Editing a minibinder against the Thoeris protein ThsB

The starting design is a 67-residue minibinder that rests its second and third helices against its target, the bacterial Thoeris protein ThsB, which contains a TIR-like domain. All structures and outcomes here are computed rather than measured, so real binding may differ.

The target sequence: MPHRLFISHSWKYSEKYCRAVKFLNDDPDFEWTNSSVPEDDAFDGMTNAQLRQQLTRQIAYAQCVIILAGMYANHSDWIQYEIDEAIRMGKPIVAIRPWGAERTPVKVILAADKVVNWNSKSITSAISELIEQRKSA

The starting binder: MEEIFIDDEKEVEKIYANPPETFEELQEFAQKYADRYRQHPERGDELAKKVEKLYKLAYDLLKEKLQ

Predicted complex (target, then binder):
């Protein structure tokens, strides 16, 4: 069964989001499906509460939540909501640290079950291990 | 309410005595408080503020060392 994954977004698929998808796809032994639904024009004009409800549904469907720590500084309200919902639902959190020497936000470090570098095997191994650990619990 | 307390002065002394040498060590420094953060959600913002100050100190020392 492919792993159902939620990847951080702010209703636009950023360069960092696309990079995460590429790194997941670069592991030939890793099967996954994207729980992060593409932006739907039917949601144009939605309130923040309605958009948050959409995020909650996407996260609830996921087996693991992937937080792109490099997006946090510019999107902290939405990414913090994703973190809080993942914790509330008991979803495992993998955070991918910012590229290069950038500082990783402390709230991301504190919330994540694993923090990994941009490396395909590091990312997919962390996801697989956390999903398996939650089944054993 | 157990173990949310951080002795800021003592943690500052530890950082100066053994500053992180890599960004991986800096990350590990902050991660040691993750269990407290998850176990005490009602005081999570308070803990995060304390950890942020210590992390910034450690980060600044690392940046100076790498230059």
């Amino acid at each position: 069964m492919p792993h159902r994954l939620f990847i951080s977004h702010s209703w636009k698929y950023s360069e960092k989001y696309c990079r995460a998808v590429k790194f997941l796809n670069d592991d030939p032994d890793f099967e996954w499906t994207n729980s992060s639904v593409p932006e739907d024009d039917a949601f144009d004009g939605m309130t923040n509460a309605q958009l948050r409800q959409q995020l909650t549904r996407q996260i609830a469907y996921a087996q693991c939540v992937i937080i792109l720590a490099g997006m946090y500084a510019n999107h902290s309200d939405w990414i913090q909501y994703e973190i809080d919902e993942a914790i509330r639902m008991g979803k495992p959190i993998v955070a991918i640290r910012p590229w290069g020497a950038e500082r990783t936000p402390v709230k991301v470090i504190l919330a994540a079950d694993k923090v990994v570098n941009w490396n395909s095997k590091s990312i997919t191994s962390a996801i697989s291990e956390l999903i398996e650990q939650r089944k054993s619990a | 309410m157990e173990e949310i307390f951080i002795d800021d002065e003592k943690e500052v002394e530890k950082i100066y005595a053994n500053p992180p040498e890599t960004f991986e060590e800096l990350q590990e420094f902050a991660q040691k408080y993750a269990d407290r953060y998850r176990q005490h959600p009602e005081r999570g913002d308070e803990l995060a503020k304390k950890v942020e100050k210590l992390y910034k100190l450690a980060y600044d020392l690392l940046k100076e060392k790498l230059q």

The binder's second helix lies across the target's hydrophobic Ile109 and Leu110, while its third covers the target's Val106 and the positively charged Arg103 and Lys107. Each trial edits the best binder so far, called the parent.

What is the net effect of Phe23→Leu? The prediction is a loss in binding. Phe23, in the binder's second helix, rests against the target's Arg97 and Ala101. The variant cannot be placed reliably, but a smaller leucine may cover that surface less well than a flat ring.

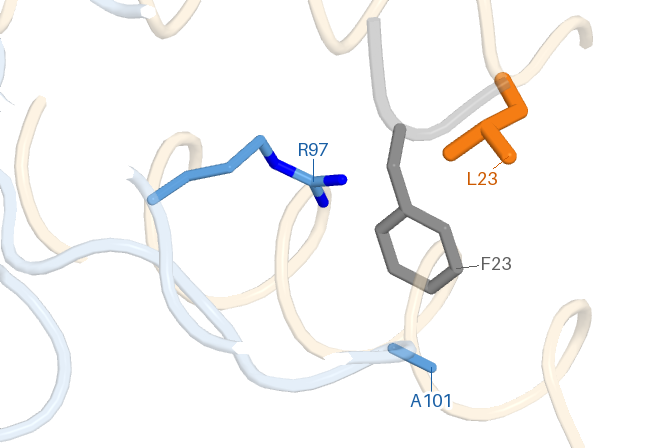
Phe23→Leu on the parent's pose, with the old side chain gray, the new one orange, and target residues Arg97 and Ala101 blue. These views use one predicted model apiece and draw its polar contacts as dashes; the description keeps to bonds found in a majority of the models.

What happens if we go with Asp45→Met and Tyr59→Arg? Predicted binding gets weaker. In the parent's third helix, Asp45 forms a salt bridge with the target's Lys107, and Tyr59 leans on the target's Arg103. One edit removes a charge pair and the other could bring like charges together, so either may be responsible.

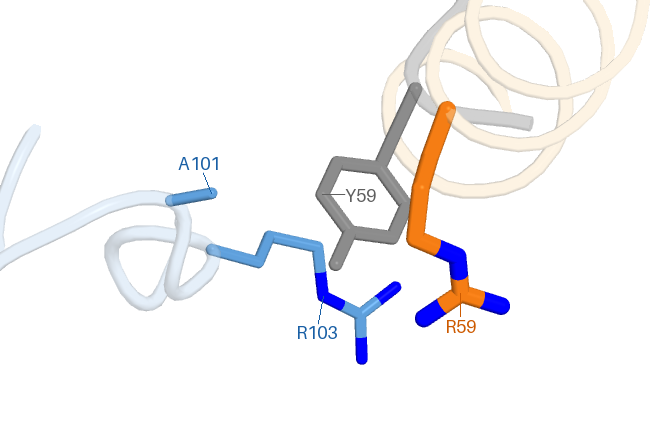
Tyr59→Arg on the parent's pose, with target residues Ala101 and Arg103.

How does Tyr59→Phe affect recognition of the target? It looks essentially the same in the model, so the parent stays. Phenylalanine keeps the contact with the target's Arg103, suggesting that the ring matters more than the hydroxyl. The binder's Lys56 also ends up near that arginine, a like charge.

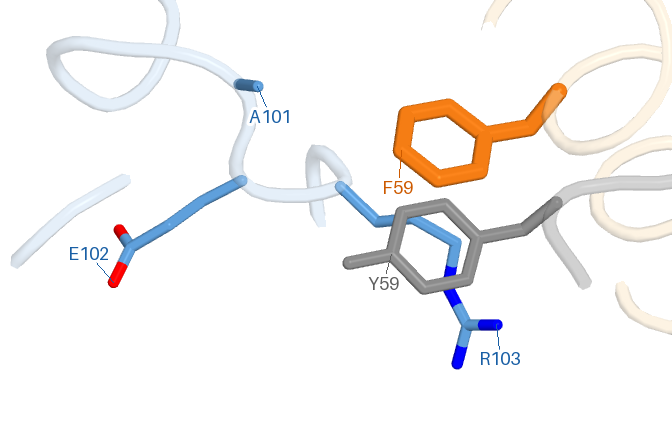
Tyr59→Phe beside target residues Ala101, Glu102 and Arg103.

If we introduce Arg38→Phe, should the binder improve? No, a decline is expected. Arg38, in the binder's second helix, only grazes the target from Leu110 to Asp113. Such light contact explains little, though an uncharged ring may be a poor neighbor for the acidic Asp113.

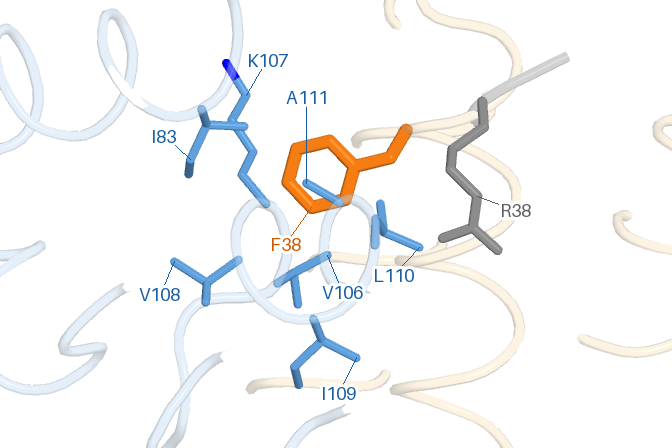
Arg38→Phe on the parent's pose, with target residues including Ile109, Leu110 and Ala111.

What does Tyr55→Thr do on balance? It lowers predicted binding. From the binder's third helix, Tyr55 touches the target's Arg103, Val106 and Ile109 and hydrogen bonds to its backbone at Thr104. Threonine also has a hydroxyl, but is probably too short to do both jobs.

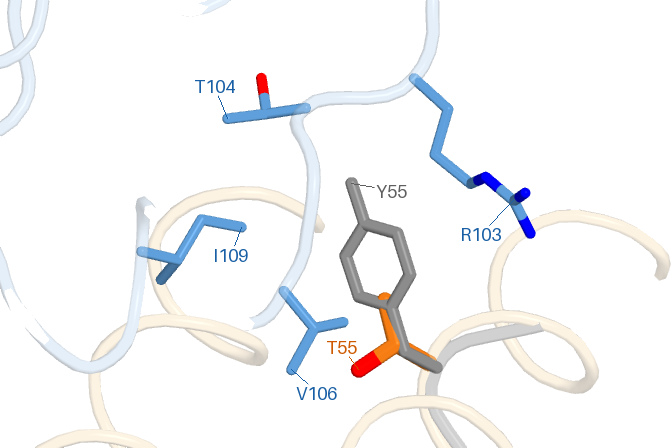
Tyr55→Thr on the parent's pose, with target residues Arg103, Thr104, Val106 and Ile109.

What happens with Ala30→Ile and Gln31→Val together? Modelled binding weakens. Both original residues sit in the second helix against the target's Ile109. The replacements branch close to the backbone, which could crowd the contact or destabilize the helix, but their effects cannot be separated.

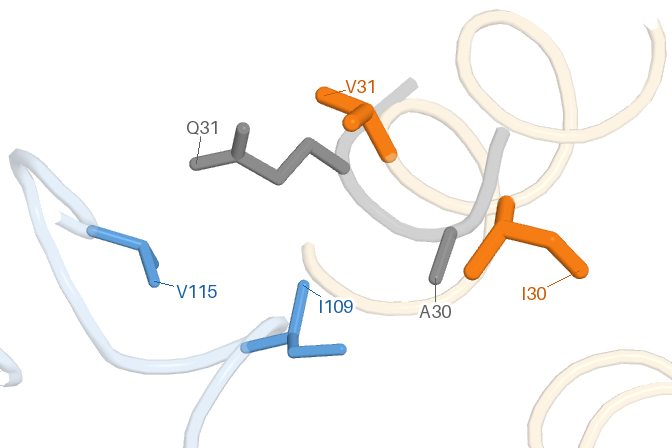
Ala30→Ile and Gln31→Val on the parent's pose, with target residues Ile109 and Val115.

How does recognition respond to Arg38→Lys? It is predicted to improve, and this variant becomes the parent. Where arginine only brushed the target, lysine sits against Ala111, hydrogen bonds to its backbone and forms a salt bridge with Asp113. The charge is unchanged, so the gain probably comes from how lysine's compact tip fits this target loop.

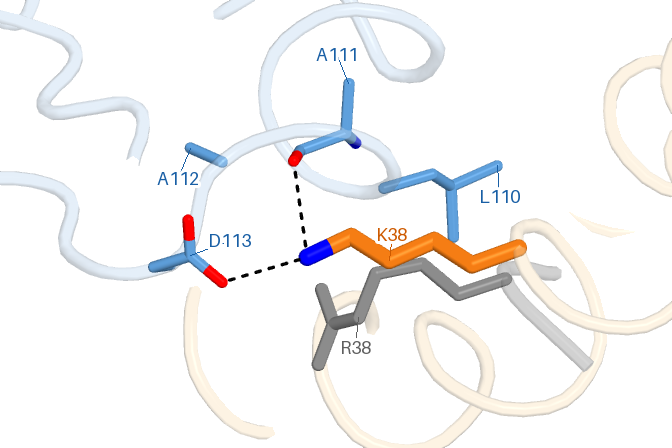
Arg38→Lys beside target residues Leu110, Ala111, Ala112 and Asp113.

Should we expect Gln31→Arg with Tyr37→Trp to help? No, a steep decline is predicted. In the parent's second helix, Gln31 meets the target's Ile109, and Tyr37 meets its Leu110 and Ala111. Both replacements are larger and may not fit, though the variant's contacts are uncertain.

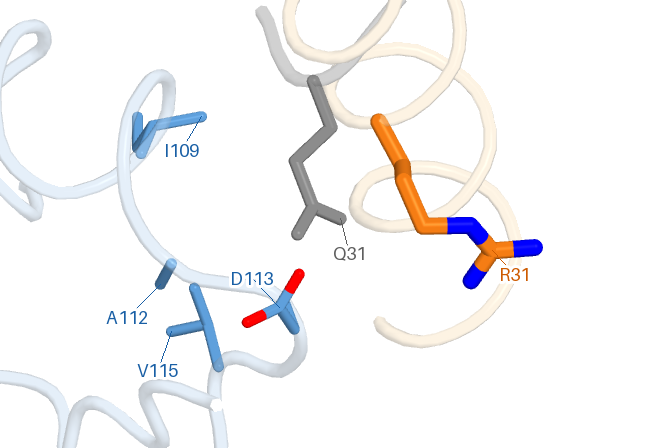
Gln31→Arg beside target residues Ile109, Ala112, Asp113 and Val115.

What is the net effect of Tyr59→Arg alone? The model gives a large loss in binding. Phenylalanine was tolerated here, so a likely reason is that arginine replaces a useful ring with a positive charge beside the target's Arg103. This edit could account for the earlier paired loss, although that does not clear Asp45→Met.

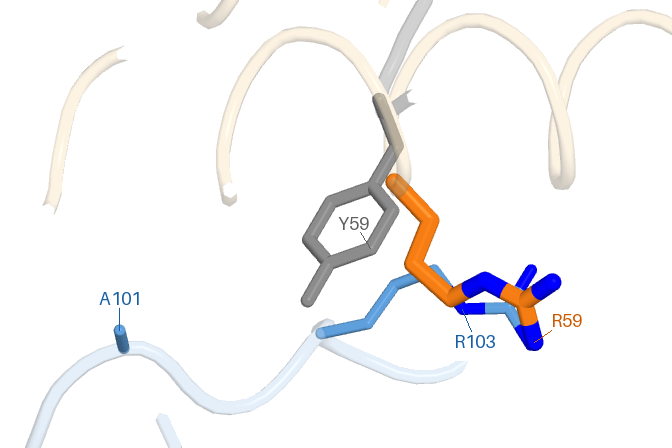
Tyr59→Arg overlaid on the parent's pose, near target residues Ala101 and Arg103.

What if we go with Ala34→Trp and Tyr37→Glu? Predicted binding gets much weaker. Both second-helix positions contact the target's Leu110. Tryptophan may overfill the space alanine occupies, while glutamate puts a charge against a hydrophobic surface, and either could be costly.

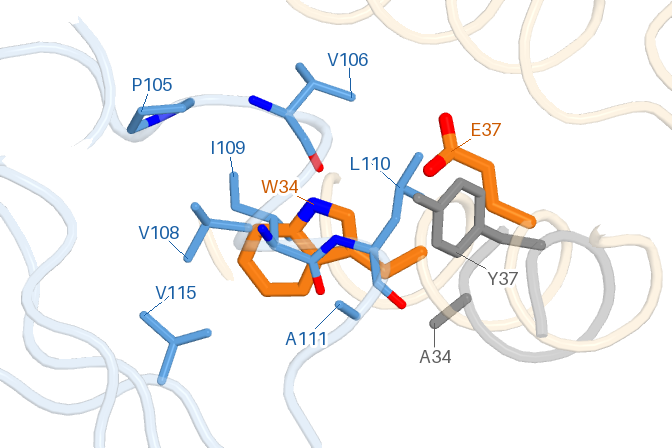
Ala34→Trp and Tyr37→Glu on the parent's pose, with target residues including Ile109, Leu110 and Ala111.

How does Tyr37→Trp by itself affect recognition? It suffers badly in the prediction, even without Gln31→Arg. An aromatic side chain is evidently not enough. The wider double ring may not fit where tyrosine lies against the target's Leu110 and Ala111.

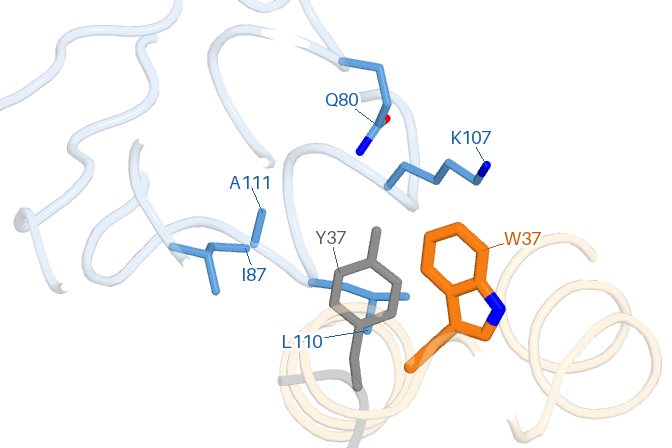
Tyr37→Trp on the parent's pose, with target residues including Gln80, Leu110 and Ala111.

Would Tyr37→Val improve the binder? No, a large decline is expected. Valine is hydrophobic but probably cannot reach across the target's Leu110 and Ala111 as tyrosine does. With both larger and smaller side chains faring poorly, this position appears to need a particular shape.

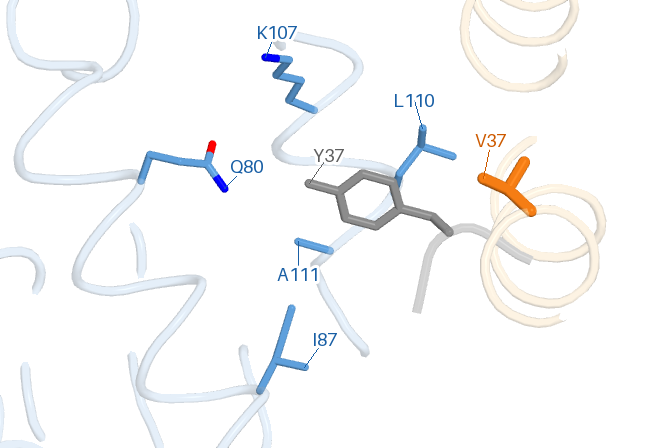
Tyr37→Val with target residues including Lys107, Leu110 and Ala111.

What is the overall result of pairing Tyr37→Trp with Val51→Ser? Computed binding falls sharply. Val51, in the binder's third helix, makes a hydrophobic contact with the target's Val106 that small, polar serine might weaken. However, tryptophan causes a large loss alone, so serine's share is unknown.

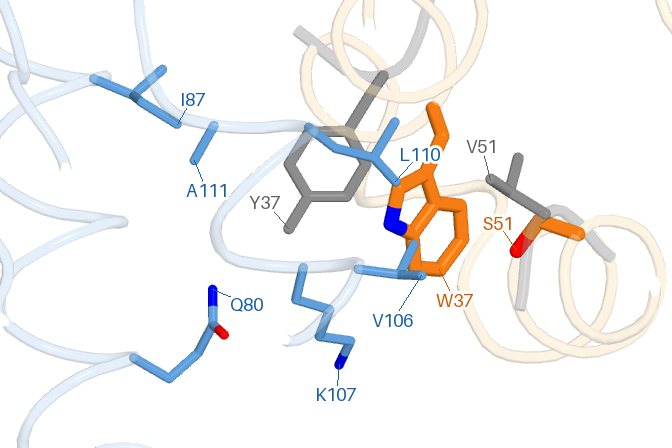
Tyr37→Trp and Val51→Ser on the parent's pose, with target residues including Val106, Leu110 and Ala111.

What happens to binding with Glu52→Met? It is predicted to get far weaker. In this parent, Glu52 on the third helix touches the target's Val106 and forms a salt bridge with its Arg103. Methionine could supply packing but no charge, so losing that attraction is a plausible cause.

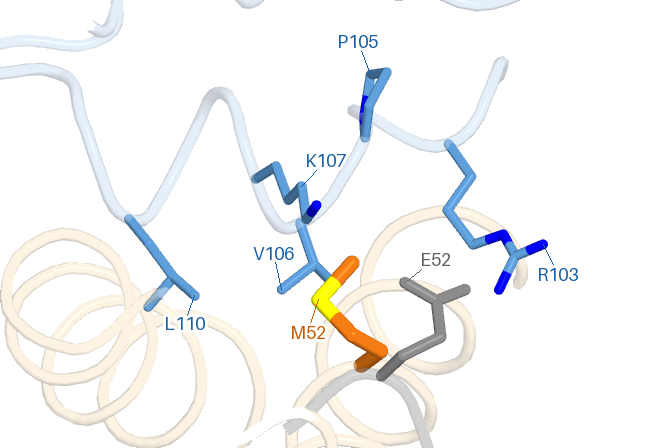
Glu52→Met on the parent's pose, with target residues including Arg103 and Val106.

What does Gln27→Asp do to recognition? It improves greatly in the model, and the edit is carried forward. The parent's Gln27, in the second helix, rests on the target's Val115. Aspartate instead forms a salt bridge with the target's Arg97, hydrogen bonds to its Thr104 and touches its Ile109, suggesting that a short acid suits this spot.

Elsewhere, the binder's Glu24 gains a hydrogen bond to the target's Asn117, and the binder's Lys56 settles against the target's Arg103. The binder's Tyr37 loses touch with the target's Ala111.

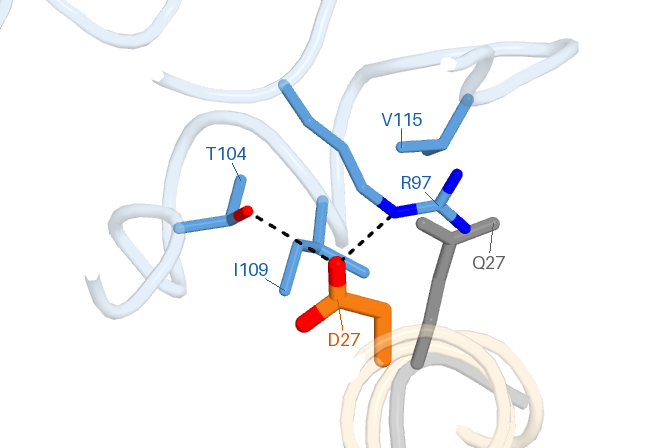
Gln27→Asp among target residues Arg97, Thr104, Ile109 and Val115.

If we introduce Asp27→Phe, should we expect a gain? No, the prediction is a sharp decline. Phenylalanine can make neither the salt bridge to the target's Arg97 nor the hydrogen bond to its Thr104, and its bulk may add to the cost.

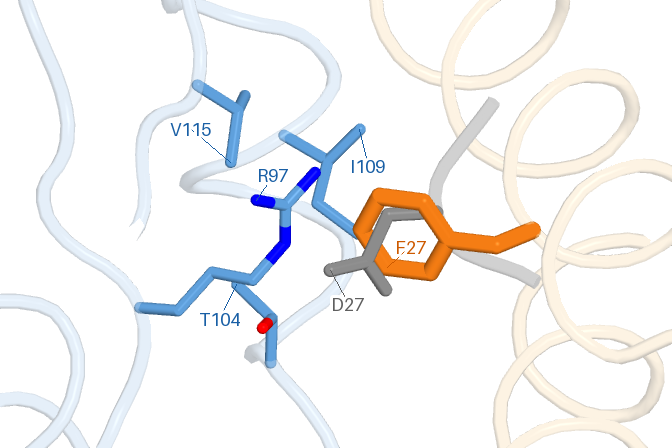
Asp27→Phe on the parent's pose, with target residues Arg97, Thr104, Ile109 and Val115.

What is the net effect of Ala30→Phe with Lys56→Asp? Predicted binding rises, and both edits join the parent. On the third helix, Asp56 turns a meeting of like charges into a salt bridge with the target's Arg103. Phe30 only skims the target's Ile109 and Leu110, whereas alanine sat against Ile109.

The binder's Gln31 also gains hydrogen bonds to the target's backbone at Ile109 and Ala112, and the binder's Asp27 adds packing against the target's Thr104. The charge reversal is an appealing explanation, but neither edit is tested alone.

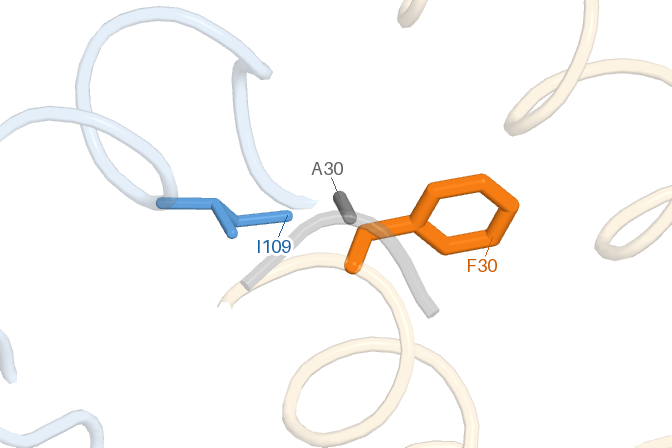
Ala30→Phe beside target residue Ile109.

What happens if we go with Asp60→Arg? Predicted binding is roughly unchanged, and the parent stays. Asp60, in the binder's third helix, forms a salt bridge with the target's Arg103, while arginine finds no stable contact. That bridge seems dispensable, perhaps because the binder's Asp56 already pairs with the same residue.

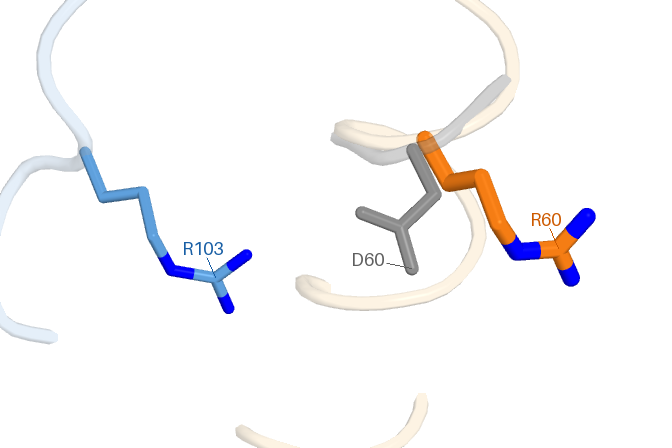
Asp60→Arg beside target residue Arg103.

The best design overall carries Gln27→Asp, Ala30→Phe, Arg38→Lys and Lys56→Asp. It is predicted to bind far better than the start, with a confidently modelled interface.

Its sequence: MEEIFIDDEKEVEKIYANPPETFEELDEFFQKYADRYKQHPERGDELAKKVEKLYDLAYDLLKEKLQ

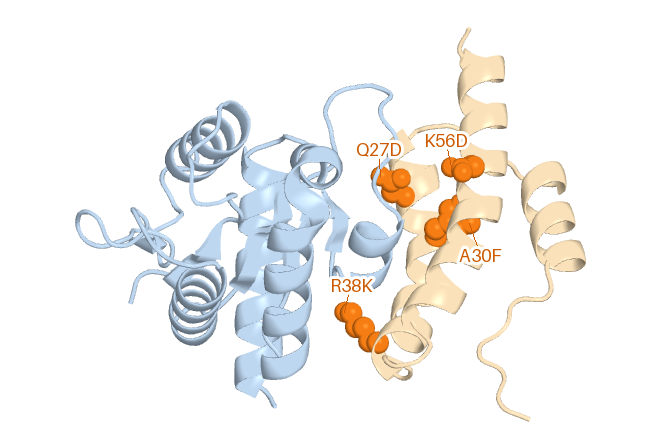
The whole final complex, with the target pale blue, the binder pale orange and the side chains that differ from the start as orange spheres.

Against this target, the predictions favor a closely fitted hydrophobic center bordered by complementary charges. The binder's Tyr37 and Tyr55 cover the target's Val106, Ile109 and Leu110, alongside the binder's small Ala34 and Val51, which are edited only in pairs. Aromatic rings are also favored at binder positions 23 and 59, with either tyrosine or phenylalanine serving at 59.

Around that center, the predictions favor aspartate at 27 for the target's Arg97 and Thr104, lysine at 38 for its Ala111 and Asp113, and acids at 52 and probably 56 near its Arg103. They argue against shrinking the rings at 23, 37 and 55, enlarging the one at 37, putting arginine at 59, or trading the charges at 27, 38 and 52 for hydrophobic side chains.